The target is a DUF3024 domain-containing protein from Desulfuromonadia: MELSEFEVKRIEKLFGDFCDKRVPGHWRDKIRVEFRVRGDSVELFESRPLHNDPDSWISTRIARFKKSARNGLWNLYCAGRDAQWQRYAASTPQRDIEALLRIVEQDTIGAFWG

The starting antibody Fv, with heavy (H:) and light (L:) chains each numbered sequentially: VH: QVQLQESGPGLVKPSETLSLTCTVSGGSISSSLQNWGWIRQPPGKGLEWIGSIFYSGSPDYNPSLKSRVTISVDTSKNQFSLKMNSMTAADTAVYYCARGGPLPGGGGSEGGLYPFAYWGQGTLVTVSS VL: QSALTQPPSVSGAPGQRVAISCTGSSANSDLGNPVHWYQQLPRTAPKLLIYGDDNRPSGVPDRFSGSQSGTSASLVITGLQPEDEADYFCQSWDDSLSAEVFGTGTKVTVL

In silico complex, binder last:
Amino acid sequence: MELSEFEVKRIEKLFGDFCDKRVPGHWRDKIRVEFRVRGDSVELFESRPLHNDPDSWISTRIARFKKSARNGLWNLYCAGRDAQWQRYAASTPQRDIEALLRIVEQDTIGAFWG
Amino acid sequence: QVQLQESGPGLVKPSETLSLTCTVSGGSISSSLQNWGWIRQPPGKGLEWIGSIFYSGSPDYNPSLKSRVTISVDTSKNQFSLKMNSMTAADTAVYYCARGGPLPGGGGSEGGLYPFAYWGQGTLVTVSS
Amino acid sequence: QSALTQPPSVSGAPGQRVAISCTGSSANSDLGNPVHWYQQLPRTAPKLLIYGDDNRPSGVPDRFSGSQSGTSASLVITGLQPEDEADYFCQSWDDSLSAEVFGTGTKVTVL
């Protein structure tokens, strides 16, 4: 089930503000935090320029937030080995995606930011 | 808990190259938003930032040292390194490695506040004939 | 280290308040970026004390506080204790130098 236009607009504001605030201004030509909305999911990733080609950027997965079509609750995933999503067992499904974003922000066990 | 440990020679002859390594344990050098730095302190003097690097190999250097400094990362060994050419007696100092990045618990992380919260114990490097 | 000036020393009796300033040392110096503070006890590595103006990491007593306004930042120690006798350094990114800059350092003496 795709996210509504209202939900996408809220997510873009919420995650846009989050990503803008995560990186000091003087780091922005070397590292960024970005998000993408993909169907029923939102993904956070870190982007860095290639050393030999600063116009080319590569990305590393940080977190995925997936809304269940069954019950409308959001589930949180972290990046596992081989860049595969793994369910983040220390969280419970949430009605509000922002509650999961705060868990990623706090990262009490180092699963997202190390 | 993340820990940092400097290693390398304690004595370097003038004009030679200093090579130091920082070994990271209790965490990954490839973790997101981590900025790995070298800072030095001449005996009895203040702190001087030498440079910092993200694990992707994008360094920043102190402009006054840039011509003779190289910082690099070896992700397979969970280490980052400092090379400093053309050492002189003025380069005698305690050399620290440090990590800047998100603090545990997230408090105050709004605004991208990533001070150097983790430091190695430091290693004295003496430049002497 | 040209950008951030601190007084070389300050002193106070136990229980008193001391303040340490951190100011741009040239006309081109700028505290437009957050200021962090470090405590260094004798023969030890620096320890993060205050970050981003007034944030205190876990384990740092609440008698330590910071502020930042314009081209100046300040570290305040209230209820001064003998164990607070140490060197204190401010630090900030300097946009004009494209470099991290540490302050000149302040020795706090407890009388």
């Amino acid at each position: 089930m795709e996210l509504s236009e209202f939900e996408v607009k809220r997510i873009e504001k919420l995650f846009g503000d989050f990503c803008d605030k995560r990186v000091p201004g003087h780091w922005r030509d070397k590292i960024r935090v970005e998000f993408r909305v993909r169907g029923d999911s939102v993904e956070l990733f870190e982007s860095r320029p290639l050393h030999n080609d600063p116009d080319s950027w590569i990305s590393t997965r940080i977190a995925r937030f997936k809304k269940s079509a069954r019950n409308g609750l959001w589930n949180l995933y972290c990046a596992g080995r081989d860049a595969q999503w793994q369910r983040y067992a220390a969280s419970t499904p949430q009605r509000d995606i922002e509650a999961l974003l705060r868990i990623v922000e706090q990262d009490t066990i180092g699963a997202f930011w190390g | 808990q993340v820990q940092l440990q400097e290693s390398g020679p304690g004595l370097v002859k003038p004009s030679e190259t200093l090579s130091l390594t920082c070994t990271v344990s209790g965490g990954s050098i490839s973790s997101s938003l981590q900025n790995w730095g070298w800072i030095r302190q001449p005996p009895g003097k203040g702190l001087e930032w030498i440079g910092s690097i993200f694990y992707s190999g994008s360094p920043d250097y102190n402009p006054s040292l840039k011509s003779r400094v190289t910082i690099s990362v070896d992700t397979s060994k969970n280490q980052f390194s400092l090379k400093m050419n053309s050492m002189t007696a003025a380069d005698t100092a305690v050399y620290y490695c440090a990590r800047g990045g998100p603090l545990p618990g997230g408090g105050g992380s709004e605004g991208g506040l990533y001070p150097f919260a983790y430091w190695g114990q430091g290693t004295l490097v003496t430049v002497s004939s | 280290q040209s950008a951030l000036t601190q007084p070389p020393s300050v002193s106070g009796a136990p229980g008193q308040r001391v303040a340490i300033s951190c100011t741009g040392s040239s006309a081109n110096s700028d505290l437009g970026n957050p200021v962090h503070w470090y405590q260094q006890l004798p023969r030890t590595a620096p320890k993060l004390l205050i970050y981003g103006d007034d944030n205190r990491p876990s384990g740092v007593p609440d008698r330590f506080s910071g502020s930042q306004s314009g081209t100046s930042a300040s570290l305040v120690i209230t209820g001064l204790q003998p164990e607070d006798e140490a060197d204190y350094f401010c630090q900030s990114w300097d946009d004009s130098l494209s470099a991290e800059v540490f302050g000149t350092g302040t020795k706090v003496t407890v009388l």

Every structure here is predicted, and every verdict on binding is computed from those structures rather than measured.

## Mutant 1

Can you tell me whether H:N35M+H:S58E improves predicted affinity for the target?

Result: No, predicted affinity drops. In the starting design, H:Asn35 in CDR-H1 rests against target Trp27, and H:Ser58 in CDR-H2 against target Lys30. The mutant cannot be placed reliably, so neither substitution can be singled out. The starting design remains the current lead.

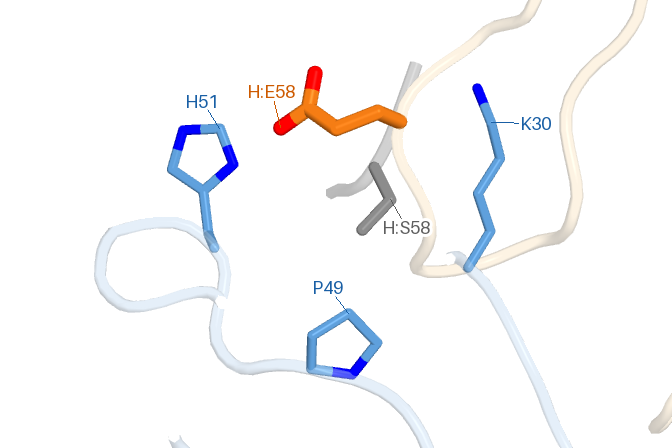
H:S58E near target Lys30, Pro49 and His51, with the old side chain gray, the new one orange and target residues blue. These views use one predicted model apiece and draw its polar contacts as dashes; the text follows the consensus of the predictions, so the two can differ.

## Mutant 2

Is any binding benefit expected from H:Q34Y+H:Y114D?

Result: None; it is a large predicted liability. H:Gln34 hydrogen-bonds to the backbone of target Trp113. H:Tyr114, in CDR-H3, bonds to the backbone of target Arg22 and covers target Arg22, Pro24 and Trp27. Aspartate plausibly suits that largely nonpolar patch poorly, but the mutant's placement is uncertain and either change could be responsible.

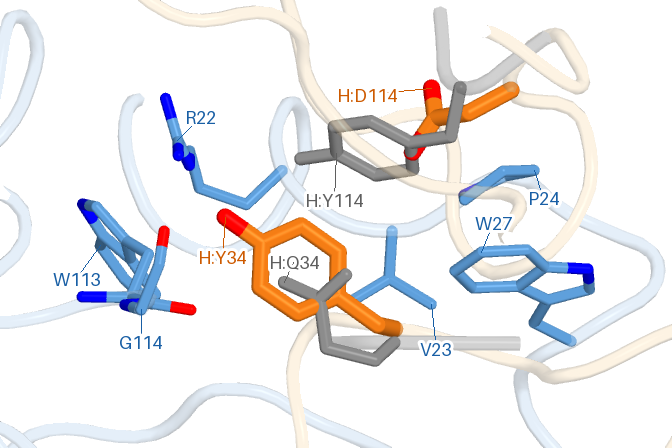
H:Q34Y+H:Y114D laid onto the earlier design's pose, near target Arg22, Pro24, Trp27 and Trp113.

## Mutant 3

Would you expect H:Y114S to bind more tightly or more loosely than the current lead?

Result: Much more loosely, by prediction. No dependable arrangement of the complex emerges. Serine keeps a hydroxyl but lacks tyrosine's ring and reach, which suggests that target Pro24 and Trp27 need a sizeable side chain over them.

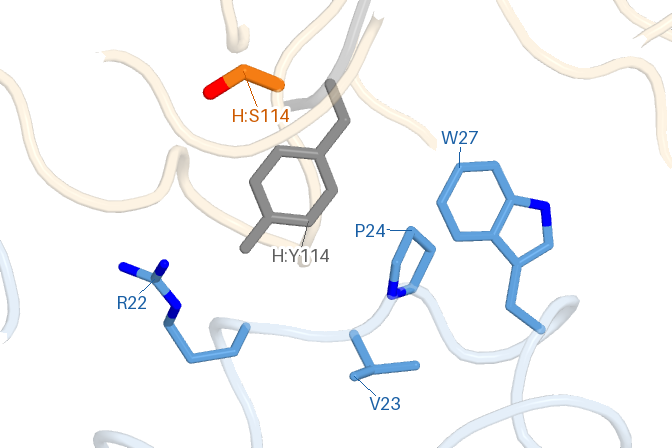
H:Y114S beside target Arg22, Val23, Pro24 and Trp27.

## Mutant 4

What do you predict H:P59A does to complex formation?

Result: Complex formation is predicted to be favoured, and this becomes the current lead. The backbone of H:Pro59 in CDR-H2 hydrogen-bonds to target Lys30, whereas alanine only grazes it. Elsewhere, H:Ser32 gains a backbone bond with target Trp113, H:Leu33 meets target Arg22, and H:Ser109 bonds to the backbone of target Glu105. CDR-H3 gives up contacts with target Lys21, Gln106 and Trp113. Removing proline's constraint may let the loops settle differently, since the local contact does not explain the gain.

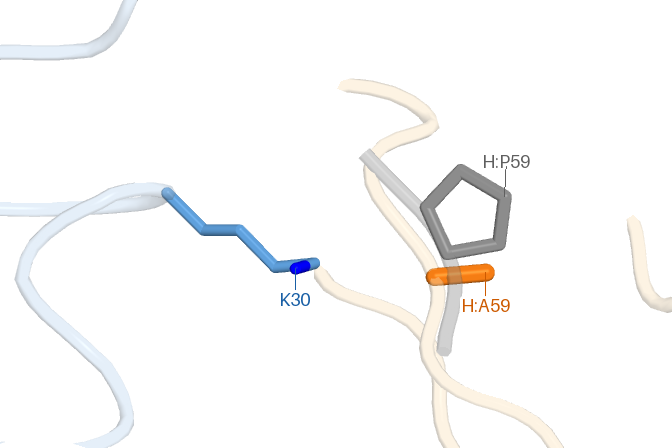
H:P59A beside target Lys30.

## Mutant 5

Does H:S58E retain, exceed or fall short of the current lead's predicted binding?

Result: It is predicted to fall far short. H:Ser58 touches target Lys30, so glutamate might seem to offer a salt bridge, yet the mutant finds no convincing fit. Perhaps the site needs a small residue, or another acid is unwelcome beside H:Asp60, which pairs with that lysine in the starting design.

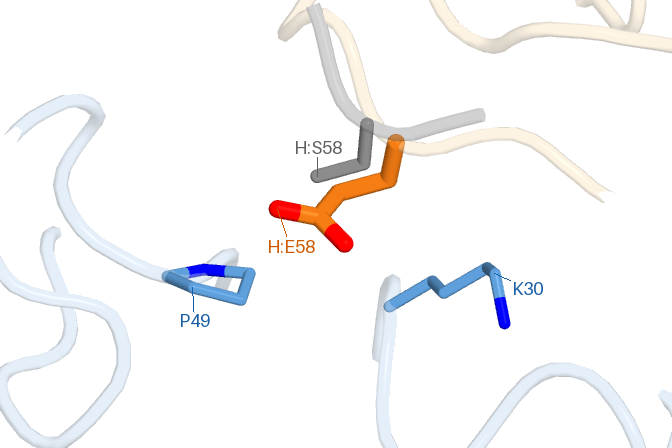
H:S58E near target Lys30 and Pro49.

## Mutant 6

Does H:F54L+H:Y114L improve modelled affinity?

Result: No, modelled affinity drops. H:Leu54 in CDR-H2 keeps phenylalanine's contacts with target Trp27 and Ile31 but misses target Lys30. H:Leu114 still covers target Pro24 and Trp27 but loses the packing and hydrogen bond at target Arg22. H:Ser109 also loses its bonds to target Arg22 and Glu105. Both leucines seem to preserve the nonpolar core while reaching less of its rim, though their costs cannot be separated.

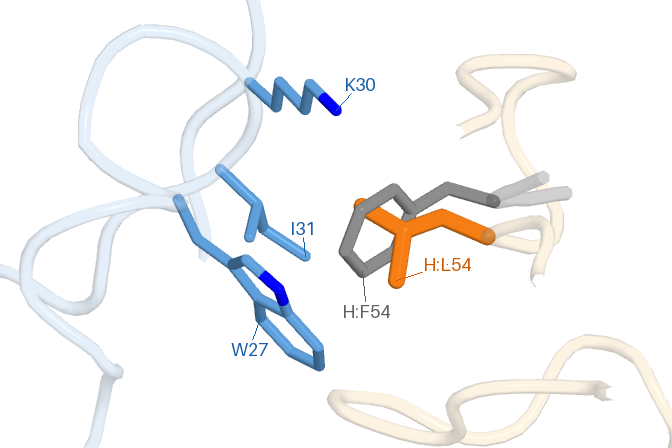
H:F54L beside target Trp27, Lys30 and Ile31.

## Mutant 7

Any predicted binding benefit from H:L33V?

Result: None; it is computed to be a severe liability. H:Leu33 in CDR-H1 nestles among target Arg22, Ile31, Val33 and Trp113. Of these, valine keeps only Ile31, instead touching target Val23 and Glu46 and bonding to the latter through its backbone. H:Ser32 and H:Ser109 lose hydrogen bonds too. The shorter, beta-branched side chain probably underfills this hydrophobic pocket.

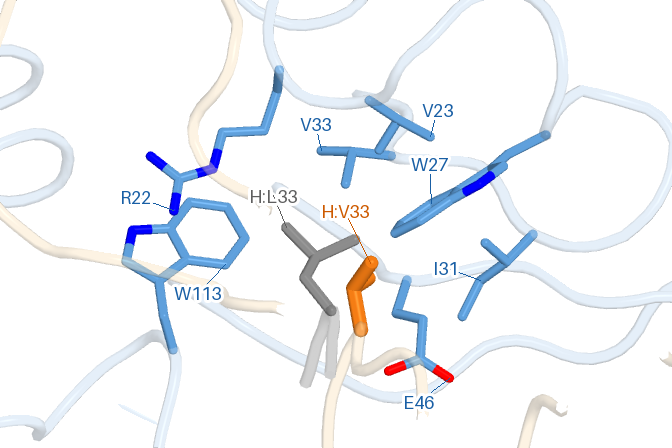
H:L33V among target Arg22, Val23, Ile31, Val33, Glu46 and Trp113.

## Mutant 8

Is H:Q34Y predicted to bind more tightly or more loosely than the current lead?

Result: Far more loosely, according to the prediction. H:Gln34 only brushes target Trp113 in the current lead, yet with tyrosine the complex has no trustworthy arrangement. A rigid ring may fit badly here, so light contact does not make a position free to change.

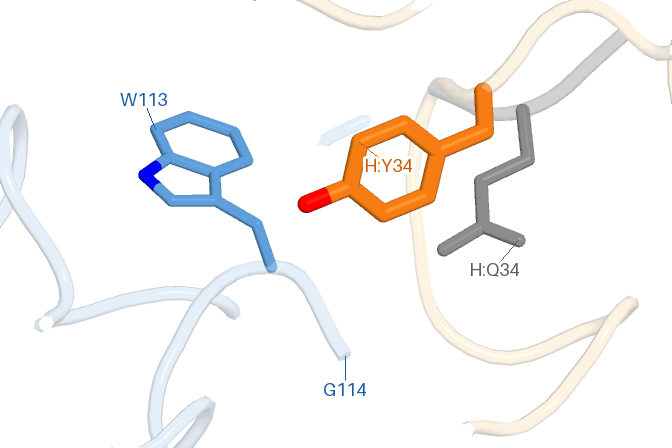
H:Q34Y near target Trp113 and Gly114.

## Mutant 9

How should H:G112K+H:Y114M affect complex formation?

Result: It is predicted to favour it, and both CDR-H3 substitutions join the current lead. H:Lys112 keeps glycine's backbone bond with target Lys21 and adds packing against target Lys21, Val23 and Pro24, presumably through its long hydrocarbon stem. H:Met114 covers target Pro24 and Trp27 while giving up tyrosine's contacts with target Arg22.

Elsewhere, H:Pro102 meets target Arg22 and Trp113 and H:Ser31 bonds to the backbone of target Gly114, while H:Ser32 and H:Ser109 lose hydrogen bonds. The added packing may outweigh the losses, but the credit belongs to the pair.

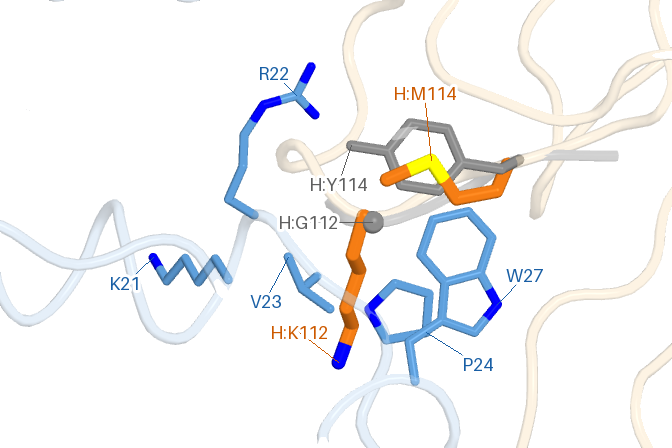
H:G112K+H:Y114M beside target Lys21, Arg22, Val23, Pro24 and Trp27.

## Mutant 10

Will H:Q34R match, exceed or trail the current lead in computed binding?

Result: It exceeds it in the prediction and becomes the current lead. H:Gln34 at this stage bonds to the backbone of target Trp113; arginine bonds instead to that of Gly114, the target's last residue. H:Ser32 regains its backbone bond with target Trp113, although H:Ser31, H:Asp60 and H:Pro102 lose contacts. A long, flexible, positive side chain plausibly suits the target's carboxyl end better than glutamine or tyrosine does.

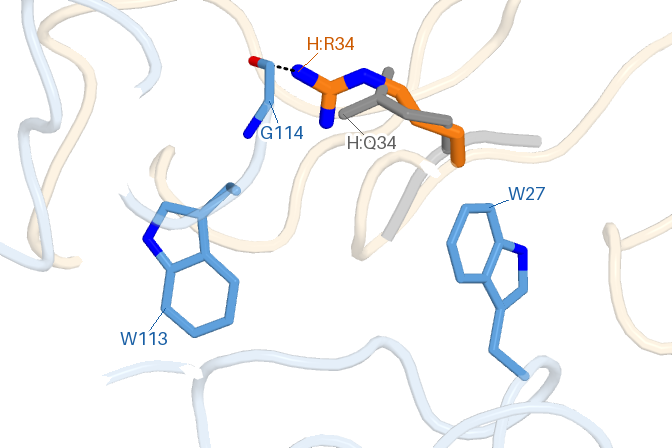
H:Q34R near target Trp27, Trp113 and Gly114.

## Mutant 11

Could you say whether H:M114S+L:N33D improves predicted affinity?

Result: No, predicted affinity drops sharply. H:Ser114 touches target Trp27 but loses target Pro24. In CDR-L1, L:Asn33 skims target His26, whereas aspartate makes no lasting contact. Hydrogen bonds to target Glu46, Gln106 and Gly114 disappear, while others form to target Lys21 and Arg22. Serine's earlier failure here points toward lost packing, though the light-chain change may contribute.

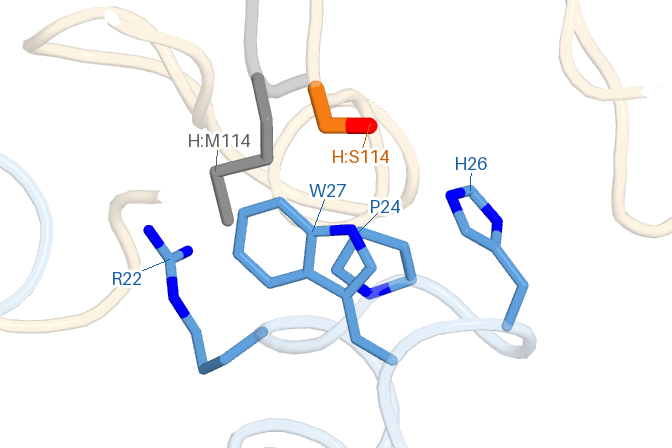
H:M114S beside target Arg22, Pro24, His26 and Trp27.

## Mutant 12

Should we expect a binding benefit from H:G105R+H:G107N?

Result: No, it is a predicted liability. In CDR-H3, H:Gly105 has by now recovered its backbone bond with target Gln106, and arginine trades this for contact with target Thr108. H:Asn107 loses glycine's faint touch on target Glu105. The loop may rely on glycine's flexibility at either position.

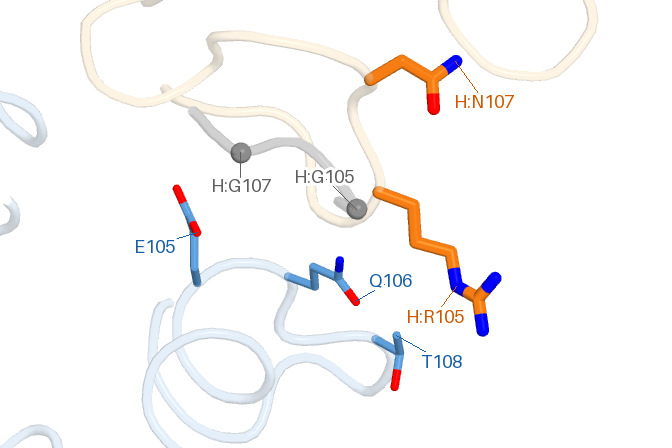
H:G105R+H:G107N near target Glu105, Gln106 and Thr108.

## Mutant 13

Does H:N35R tighten or loosen modelled binding relative to the current lead?

Result: It loosens modelled binding greatly. H:Asn35 sits against target Trp27, and the arginine mutant cannot be positioned with any certainty. Methionine here also belongs to a losing mutant, so there may be little room for a long side chain.

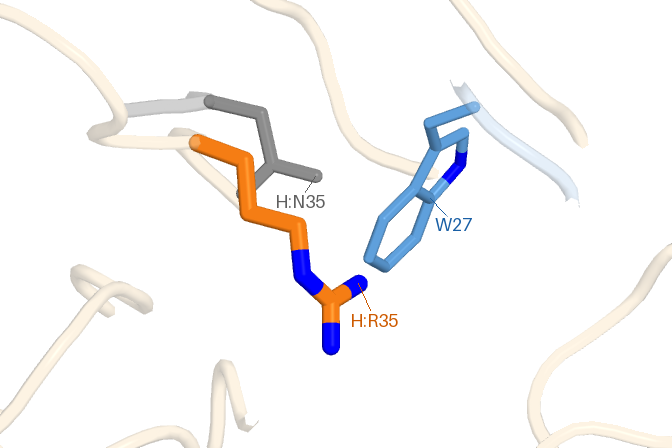
H:N35R beside target Trp27.

## Mutant 14

What is your prediction for complex formation with H:G108R?

Result: It is predicted to be strongly disfavoured. The backbone of H:Gly108 in CDR-H3 hydrogen-bonds to target Glu105. Despite its complementary charge, arginine makes no stable target contact. H:Lys112 also leaves target Val23, and a new bond from H:Tyr55 to target Glu46 does not compensate. The loop may need a shape that glycine adopts most easily.

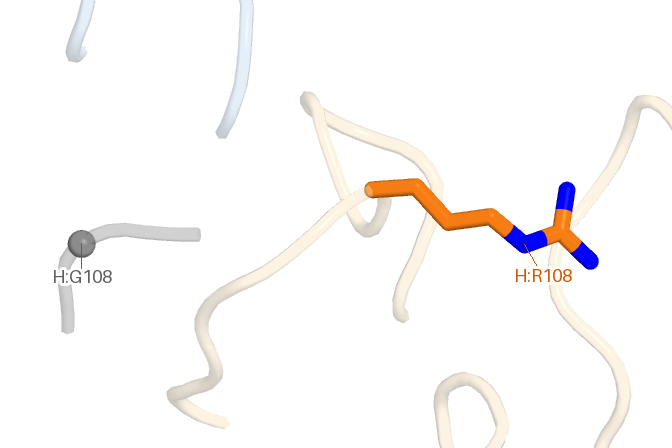
H:G108R with the old binder laid onto the new pose and no target residue close enough to draw.

## Mutant 15

Does H:F54D retain, surpass or fall below the current lead's predicted binding?

Result: It is predicted to fall far below. H:Phe54 lies across target Trp27, Lys30 and Ile31, and with aspartate no reliable binding geometry emerges. The acid probably sacrifices nonpolar packing and is costly to bury, even near a lysine.

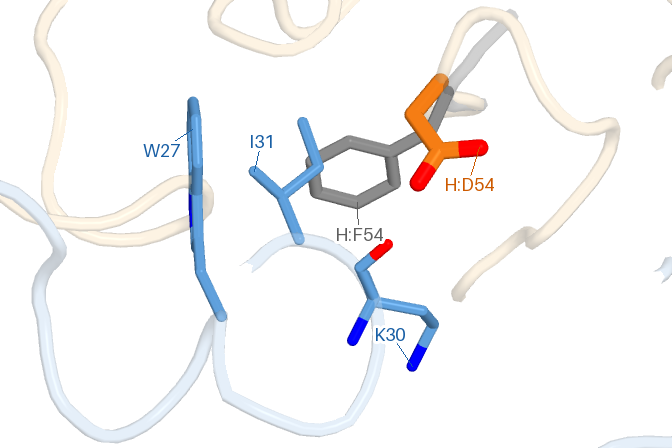
H:F54D laid onto the earlier design's pose, beside target Trp27, Lys30 and Ile31.

## Mutant 16

Would H:L33F improve computed affinity?

Result: No, computed affinity drops steeply. H:Leu33 contacts target Arg22, Val33 and Trp113 while its backbone bonds to target Glu46. With phenylalanine, the binder's position becomes uncertain. Since smaller valine also fares badly, the pocket appears to select for shape as well as hydrophobicity.

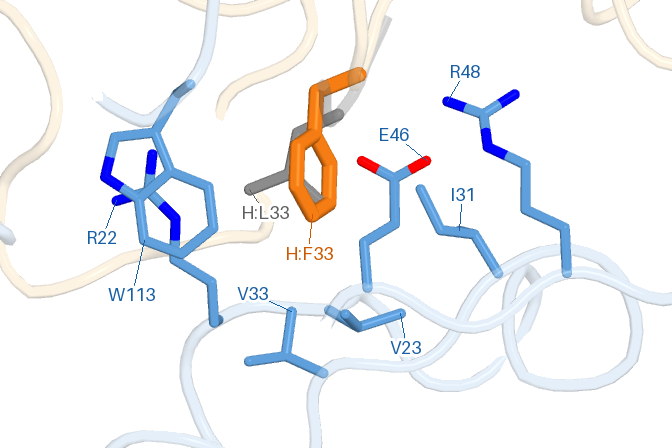
H:L33F among target Arg22, Ile31, Val33, Glu46 and Trp113.

## Mutant 17

Does H:G105Y bring any predicted binding benefit?

Result: None; it is a predicted liability. Tyrosine loses glycine's backbone bond with target Gln106 and finds no steady partner. H:Arg34 also loses its bond to target Gly114, although H:Lys112 recovers a backbone bond with target Lys21. Arginine at H:105 forfeits the same Gln106 bond, suggesting that bulk disturbs this stretch of loop.

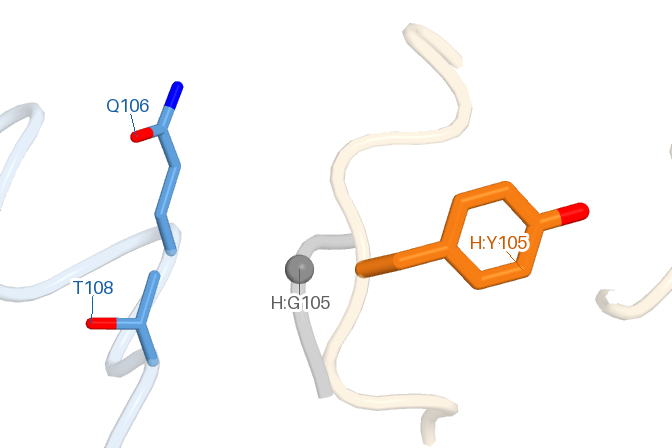
H:G105Y near target Gln106 and Thr108.

## The final design and the target's preferences

The best design is mutant 10, carrying H:Q34R+H:P59A+H:G112K+H:Y114M: VH: QVQLQESGPGLVKPSETLSLTCTVSGGSISSSLRNWGWIRQPPGKGLEWIGSIFYSGSADYNPSLKSRVTISVDTSKNQFSLKMNSMTAADTAVYYCARGGPLPGGGGSEGKLMPFAYWGQGTLVTVSS VL: QSALTQPPSVSGAPGQRVAISCTGSSANSDLGNPVHWYQQLPRTAPKLLIYGDDNRPSGVPDRFSGSQSGTSASLVITGLQPEDEADYFCQSWDDSLSAEVFGTGTKVTVL

It is predicted to bind far better than the starting design, with moderate confidence in its modelled interface.

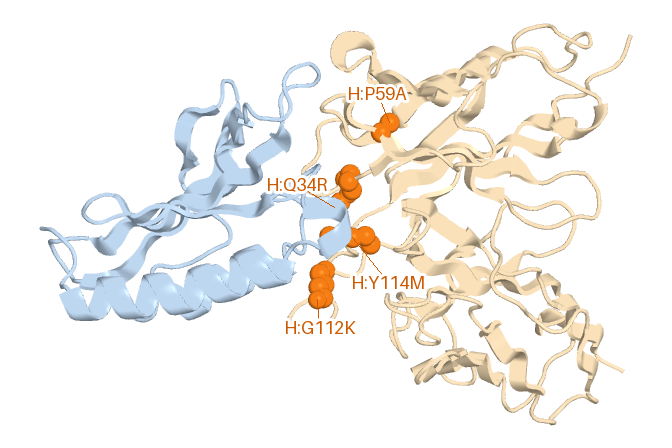
The whole final complex, with the target pale blue, the binder pale orange and side chains that differ from the start as orange spheres.

The predictions favour a heavy chain that fits closely over target Pro24, Trp27, Ile31, Val33 and Trp113. That means leucine at H:33, phenylalanine at H:54, and a large, mostly nonpolar residue at H:114, either tyrosine or, better as a pair, methionine with lysine at H:112.

Around this core, they favour arginine at H:34 to reach the target's carboxyl end, alanine over proline at H:59, and the compact asparagine and serine at H:35 and H:58. Glycines at H:105 and H:108 appear to let the loop's backbone bond to target Gln106 and Glu105.

They argue against resizing H:Leu33, placing tyrosine at H:34, putting short polar residues at H:54 or H:114, and adding bulk at H:35, H:105 or H:108. Nor do they reward a charge merely because an opposite one is nearby: glutamate at H:58, aspartate at H:54 and arginine at H:108 all bring large predicted losses.